Student: What chemical problem does this site pose?

Tutor: The target, a bacterial M48 family metallopeptidase, presents a strand crowded with arginines beside helices bearing some hydrophobic side chains. A binder has to accommodate positive charge, backbone hydrogen-bonding groups and nonpolar surface close together. The structures here are predictions, and every verdict on binding is computed from their interfaces rather than measured.

Student: The target sequence is: MSITVQPSRVRVAVPSAMPLSLGREFALARRDWIRSHLERMGSLHRTWVETMTGLPSLDDPAAARQKIIKRLKELSERYAMPYRRVSVRRQRTRWGSCGMHGSISLNINLARLPSELMDYVILHELLHTRVRGHGREFWQRLDMLVGDARALRKELGRYSIMLE

The starting minibinder is: MKKKNYSKISIKLKEGGYLSAEVNFYTKDGSKGELFFDEFKISENALEDLEELREEYKEEYKDDPEIIDEIFEELKEKVIKLMQ

Co-folded model of the target and the binder:
């Protein structure tokens, strides 16, 4: 039996000869230890991210969600780009997404970004309710909304470590 | 006593038949997960809408789709009661 600890997850390997009930008991007995190590590793990563970006970690998830949803509503109304519903998630690989029926997902870490970058992501996802794909029309319209979408996308890339 | 790897599902009802939901959970490898959505309309299509959300979260948590299914089965039960 082994436990592998990574920055964001822990894996437990159970030998085939071991009864499943014993493997479960092992995992439960080590649960507080595993949780403590994951919390410590998460704290170290957050400190490193704060150092590299100069941006604080989230203190209040509910306030962060409210900030993001309030801004989504404001921009949706301002530019007449309605959406169906919103989820605020902690995706590890993207800042947001838009489903085929206007369902918008936004990363809670948007609340940590400078406001122009948060707006850029929100407007990017809202525009998908009007324009499918990332072709020329999409980027031309996004430029009209934010000025220089390519510059904002490049700057946003500087913060991708916040999603890890 | 039943032990779940996720928190009590917090549902808040809003005017106009909308809800928000929040759940904190641990995947089977011990990682923390969060589920939050808002402006979910309780309509005749609500169960289909839940299935769309379920698939989105299963894609995000590919390493443990089973915890997502457990959460969404409980969510489905709660939404069904609200539709009655």
């Amino acid at each position: 039996m082994s436990i592998t600890v990574q920055p964001s997850r822990v894996r437990v390997a159970v030998p085939s000869a071991m009864p499943l009930s014993l493997g479960r008991e092992f995992a439960l007995a080590r649960r507080d230890w595993i949780r403590s190590h994951l919390e410590r590793m998460g704290s170290l990563h957050r400190t490193w991210v704060e150092t590299m970006t100069g941006l604080p970690s989230l203190d209040d998830p509910a306030a962060a969600r409210q900030k993001i949803i309030k801004r989504l509503k404001e921009l949706s109304e301002r530019y007449a780009m309605p959406y169906r519903r919103v989820s605020v998630r902690r995706q590890r690989t993207r800042w947001g997404s838009c489903g085929m029926h206007g369902s918008i997902s936004l990363n809670i870490n948007l609340a940590r970004l400078p406001s122009e970058l948060m707006d850029y992501v929100i407007l990017h996802e809202l525009l998908h309710t009007r324009v499918r794909g990332h072709g020329r029309e999409f980027w031309q319209r996004l430029d009209m909304l934010v000025g220089d979408a390519r510059a904002l996308r490049k700057e946003l890339g500087r913060y991708s470590i916040m999603l890890e | 006593m039943k032990k779940k790897n996720y928190s009590k599902i917090s549902i808040k009802l809003k005017e106009g038949g909308y809800l928000s939901a929040e759940v904190n959970f641990y995947t089977k490898d011990g990682s923390k997960g969060e589920l939050f959505f808002d402006e979910f309309k309780i309509s005749e299509n609500a169960l289909e809408d839940l299935e769309e959300l379920r698939e989105e979260y299963k894609e995000e948590y590919k390493d443990d789709p089973e915890i997502i299914d457990e959460i969404f089965e409980e969510l489905k039960e709660k939404v069904i009661k609200l539709m009655q």

How do they meet?

Tutor: Binder F36 and D38 pair backbone to backbone with target V88 and V86. Acidic side chains on the binder's strands and first helix form salt bridges with the target's basic ones. Each round mutates the parent, the best binder so far.

Student: Round 1 changes D to E at position 29, F to L at position 36 and D to G at position 49. What happens?

Tutor: Predicted binding is sharply reduced, and the variant cannot be placed reliably. In the parent, F36 rests against target R65, I69 and V88, D49 pairs with target R84, and loop residue D29 only grazes the target. Lost packing or lost charge could each matter.

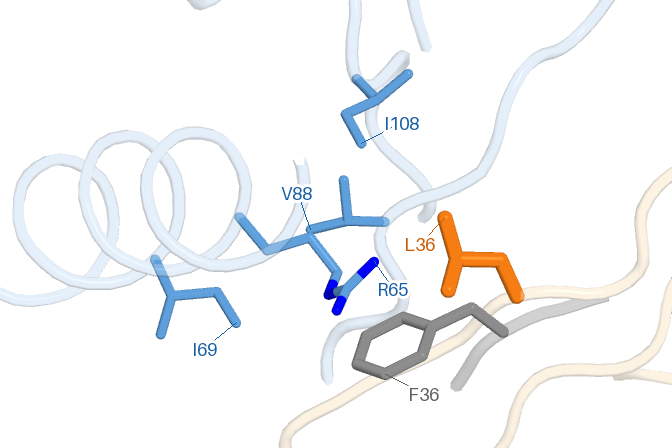
F to L at position 36 near target R65, I69, V88 and I108, with the old side chain gray, the new orange and target residues blue. Throughout, dashed lines are the polar contacts of just the one model drawn; only those that persist from model to model count as bonds in the text.

Student: Round 2 has E to V at position 22, F to A at position 40 and Y to R at position 57.

Tutor: It scores far below the parent, with no dependable docking. Binder E22 loses the charge that pairs with target R65, F40 loses a ring skimming target R85, and arginine replaces Y57 beside target R89, where repulsion is plausible.

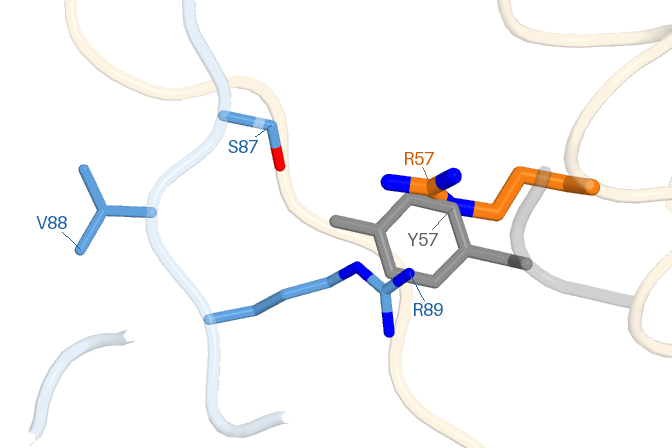
Y to R at position 57, with target S87, V88 and R89.

Student: What about round 3, E to L at position 34 alone?

Tutor: Predicted affinity falls steeply. This strand glutamate forms a salt bridge with target R90, which leucine cannot do. This parent may depend on it, though the variant's placement is too uncertain to tell.

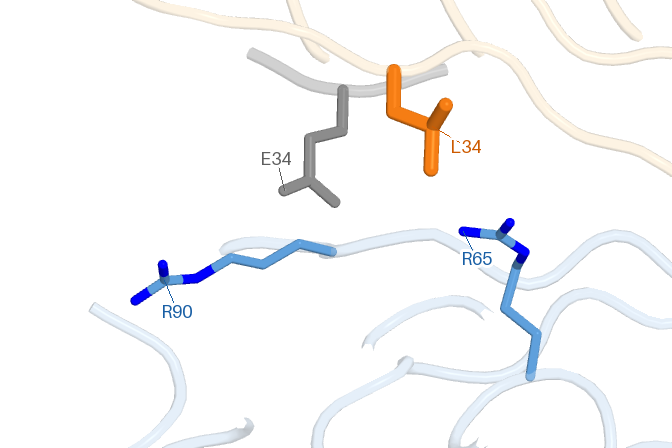
E to L at position 34, with target R65 and R90.

Student: Round 4 combines F to W at position 36, E to R at position 39 and D to G at position 63.

Tutor: That is predicted to be very damaging, and no trustworthy complex emerges. Tryptophan may crowd the space F36 fills, while arginine reverses the charge with which binder E39 meets target K73. Binder D63 has no lasting contact to lose.

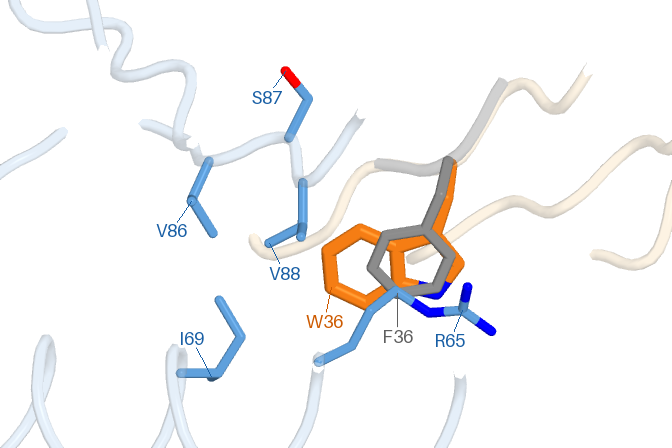
F to W at position 36, with target R65, I69 and V88.

Student: And round 5: D to N at position 29, D to I at position 38 and D to E at position 49?

Tutor: It scores far below the parent, its orientation unresolved. Binder D38 lies against target I69, so isoleucine looks reasonable, and E49 keeps the charge facing target R84. The old contacts offer no clear explanation.

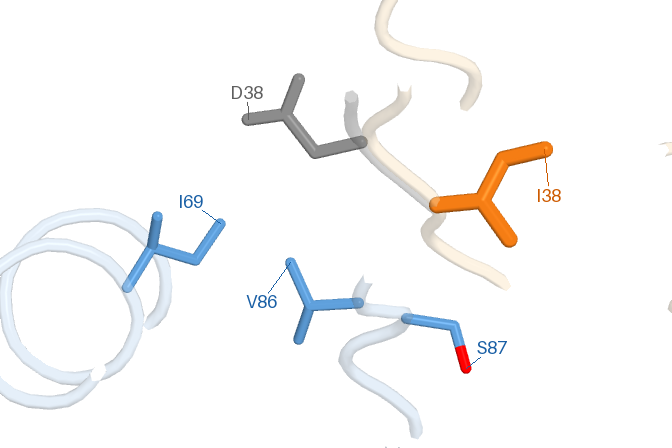
D to I at position 38, with target I69, V86 and S87.

Student: Round 6 brings I to V at position 9, V to A at position 23 and E to D at position 60.

Tutor: Predicted binding is improved, making this the parent. Binder positions 9 and 23 have no persistent target contact before or after. On the helix, the shorter D60 gives up packing against target R89 and Q91, but keeps the R89 salt bridge and adds a backbone hydrogen bond to target R92. Binder E56 gains one to R89, while D38 leaves target I69 and E52 leaves target R84. The helix may sit better, but no single mutation can be credited.

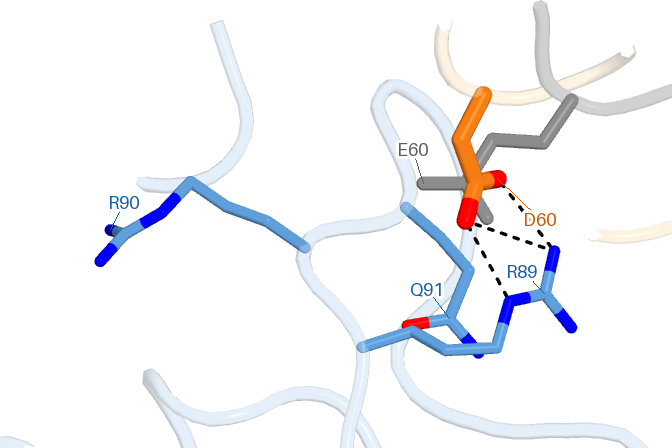
E to D at position 60, with target R89, R90 and Q91.

Student: Round 7 tries K to R at position 14, L to N at position 53 and E to K at position 56.

Tutor: These are predicted to diminish binding greatly, leaving no credible pose. Binder position 14 stays positive near target K73, L53 loses its nonpolar bulk against target R85, and lysine at 56 probably repels target R89, the glutamate's former partner.

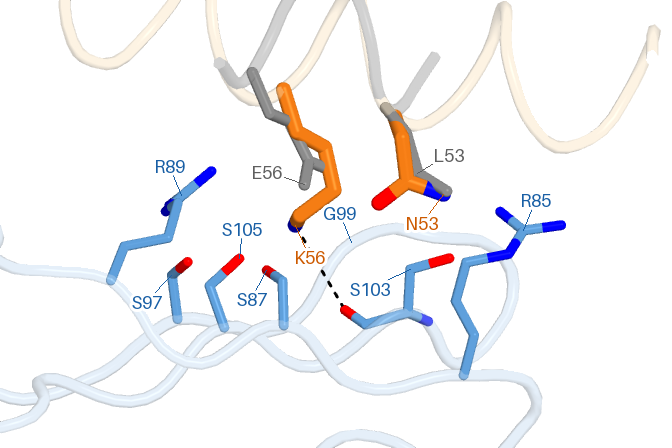
E to K at position 56 and L to N at position 53, with target R85, R89 and S105.

Student: In round 8, what of E to D at position 34, F to Y at position 37 and D to E at position 60?

Tutor: Predicted affinity drops heavily, and the docking is uncertain. The binder's acids change their reach toward target R90 and R89, and the ring against target S87 gains a hydroxyl. Even conservative swaps may upset a fit.

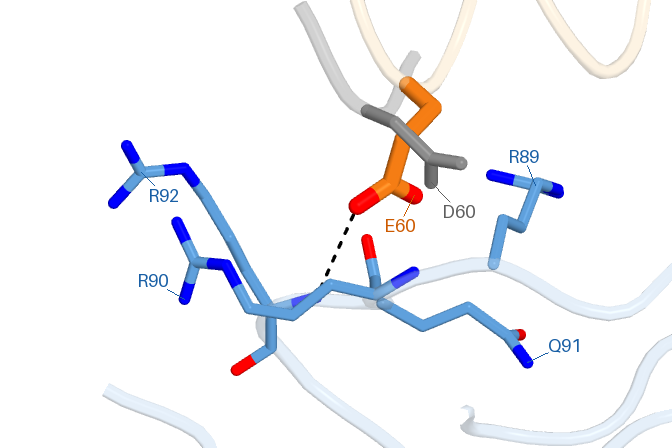
D to E at position 60, with target R89, R90, Q91 and R92.

Student: Round 9 is K to H at position 14, D to E at position 49 and D to W at position 63.

Tutor: It scores far below the parent, without a reliable arrangement. Binder D63 now pairs with target R92, a salt bridge tryptophan cannot keep. The longer acid facing target R84, or histidine near target K73, may also contribute.

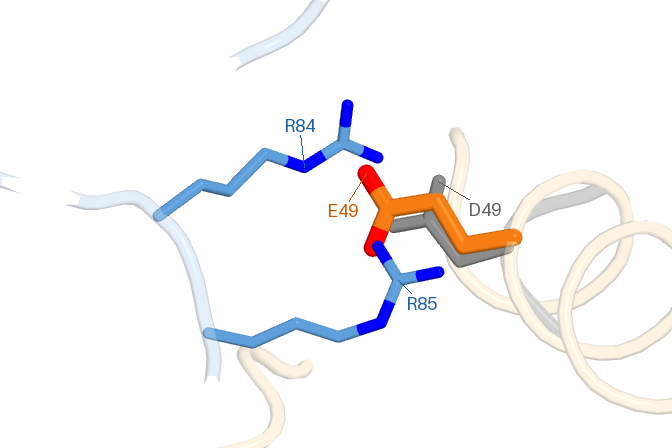
D to E at position 49, overlaid on the parent's pose, with target R84 and R85.

Student: How about round 10, with E to D at position 39, Y to F at position 57 and D to E at position 60?

Tutor: Predicted binding is reduced. Binder D39 keeps its contacts with target K73 and Y83, and F57 touches target S87 as well as R89. E60 retains the R89 salt bridge but trades the backbone bond with target R92 for a hydrogen bond to R90's backbone. That trade might be costly, though it is not isolated.

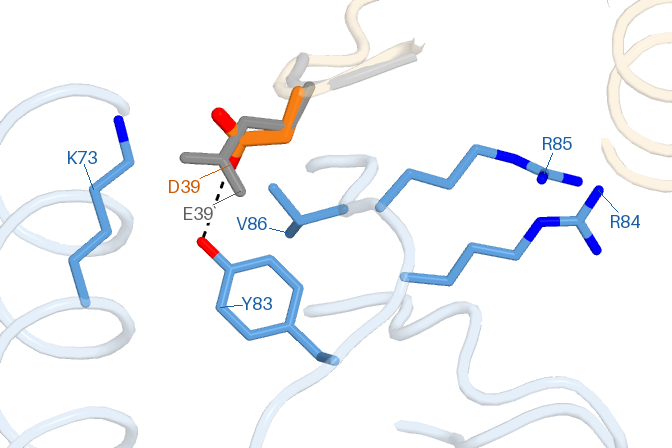
E to D at position 39, with target K73 and Y83.

Student: Round 11 applies E to L at position 34 to the current parent.

Tutor: It scores below that parent. Leucine lies against target R89 and I108, and binder E52 regains target R84, but this apparently does not repay the lost salt bridge with target R90.

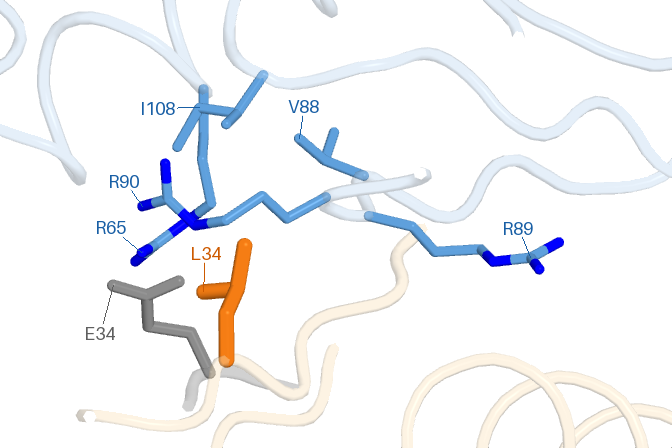
E to L at position 34, with target R89, R90 and I108.

Student: And E to G at position 39, in round 12?

Tutor: That is predicted to be advantageous, so it is carried forward. Glycine abandons target K73 and Y83, merely brushing R84 and R85. However, binder D38 takes over the K73 salt bridge, and Y57 gains contact with target S87 and a hydrogen bond to target V88's backbone. Removing the side chain perhaps lets its neighbors settle better.

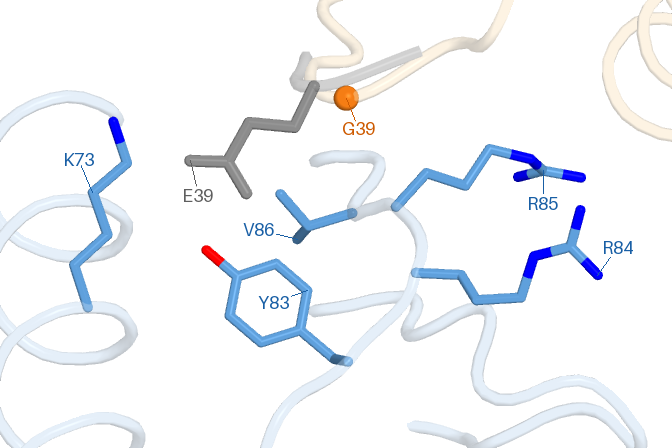
E to G at position 39, with target K73, Y83, R84 and R85.

Student: Round 13 has E to Q at position 22, F to Y at position 37 and E to G at position 59.

Tutor: Predicted affinity falls sharply, and the complex is poorly defined. Glutamine cannot keep the salt bridge to target R65, tyrosine adds polarity against target S87, and glycine may loosen the binder's helix near target R89.

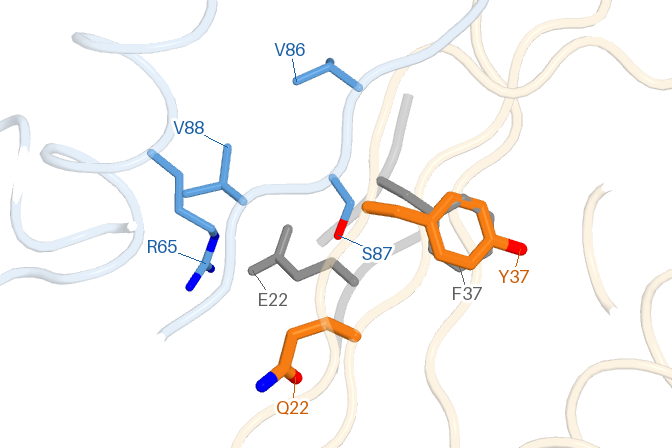
F to Y at position 37 and E to Q at position 22, with target R65 and S87.

Student: Round 14 changes F to I at position 36, L to F at position 53 and E to S at position 59.

Tutor: The set is predicted to be strongly damaging, with no firm placement. It removes the binder's ring beside target V88 and adds bulk against target R85. Binder E59 has only marginal contact with target R89.

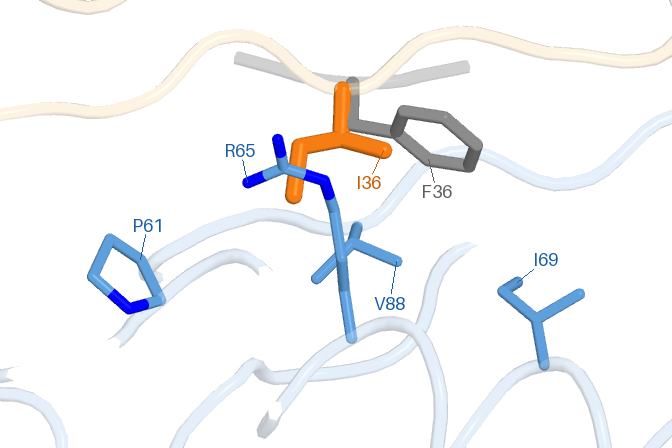
F to I at position 36, overlaid on the parent's pose, with target R65, I69 and V88.

Student: What does E to L at position 34 do in round 15?

Tutor: It is predicted to boost binding greatly, and becomes the parent. Here E34 already touches target P61 and I108. Leucine gives up the R90 salt bridge but keeps both and adds target R65 and V88. Binder K32 gains target D59's backbone and P61, and F40 settles against target R85, although D38 and E52 lose salt bridges and E56 a backbone bond. Only G39 separates this from round 11, so glycine seemingly permits a pose where leucine fills the hydrophobic patch.

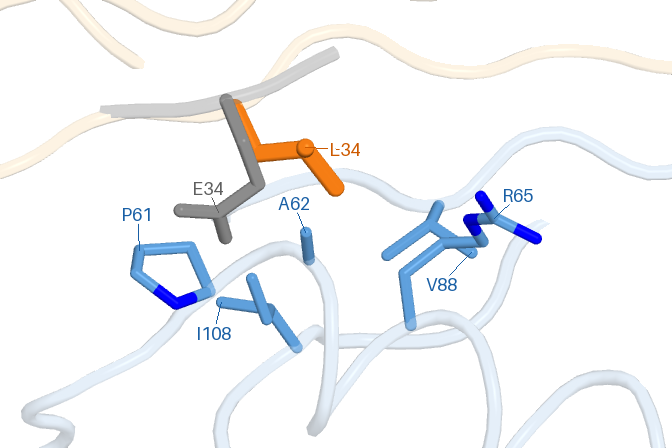
E to L at position 34, with target P61, R65, V88 and I108.

Student: Round 16 is Y to E at position 57.

Tutor: Predicted binding is much reduced, and the pose becomes doubtful. An acid near target R89 sounds suitable, but tyrosine rests on target V88 and R89 and hydrogen-bonds to V88's backbone. Charge apparently cannot replace that fit.

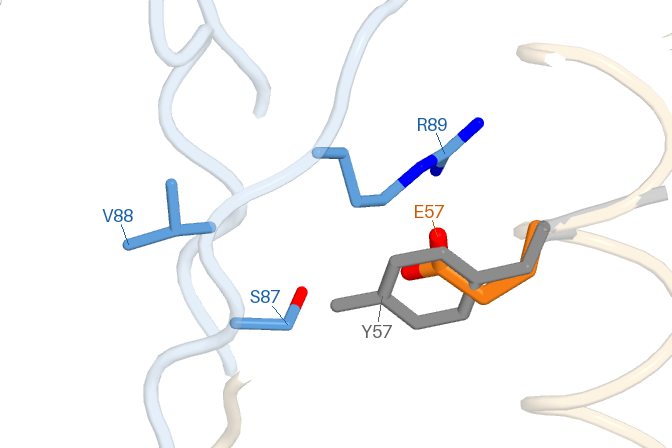
Y to E at position 57, overlaid on the parent's pose, with target S87, V88 and R89.

Student: And round 17, F to I at position 36 alone?

Tutor: It scores far below the parent and has no convincing docking. Isoleucine is hydrophobic, but probably cannot span target R65, I69 and V88 as the ring does.

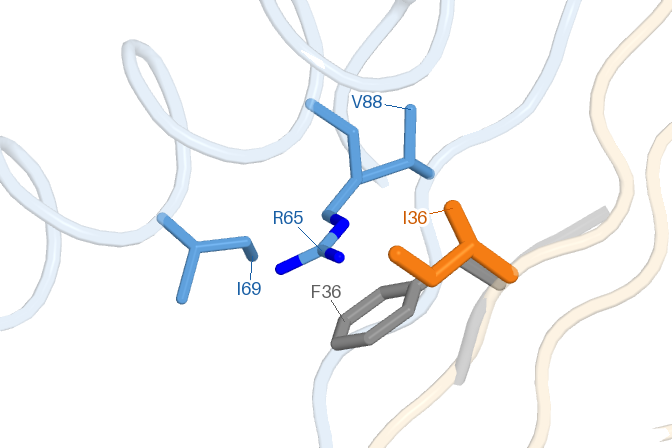
F to I at position 36, overlaid on the parent's pose, with target R65, I69 and V88.

Student: Round 18 tries F to L at position 36 alone.

Tutor: Predicted affinity plunges, again without a reliable pose. Leucine branches differently, yet also lacks the flat face presented to those target residues, suggesting that shape matters beyond hydrophobicity.

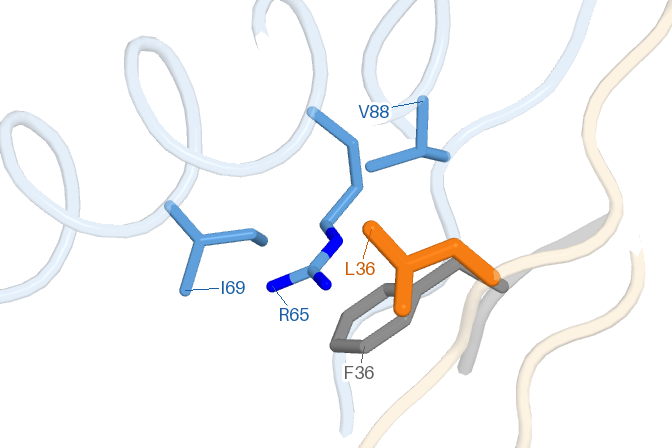
F to L at position 36, overlaid on the parent's pose, with target R65, I69 and V88.

Student: Which design is best overall?

Tutor: The round 15 design, carrying V9, A23, L34, G39 and D60. It scores far above the start, with a confidently predicted interface: MKKKNYSKVSIKLKEGGYLSAEANFYTKDGSKGLLFFDGFKISENALEDLEELREEYKEDYKDDPEIIDEIFEELKEKVIKLMQ

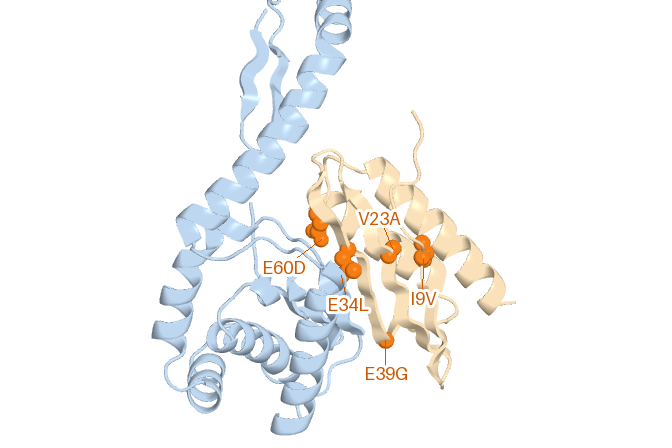
The whole final complex, with the target pale blue, the binder pale orange and side chains differing from the start as orange spheres.

Student: What does this target want from a binder?

Tutor: The predictions favor a strand whose positions 36 and 38 pair with the backbone of target V88 and V86. They favor phenylalanine at 36, tyrosine at 57, and leucine at 34 against target P61, R65, V88 and I108, provided glycine occupies 39.

Around that core, binder E22 pairs with target R65, E56 and D60 pair with target R89, and F37, F40 and L53 cover target S87 and R85. Their individual importance is less certain, since they change only in combinations.

The predictions disfavor leucine or isoleucine at 36, glutamate at 57 and, more tentatively, positive charge facing target R89. Even on this basic surface, they can favor close packing over another salt bridge.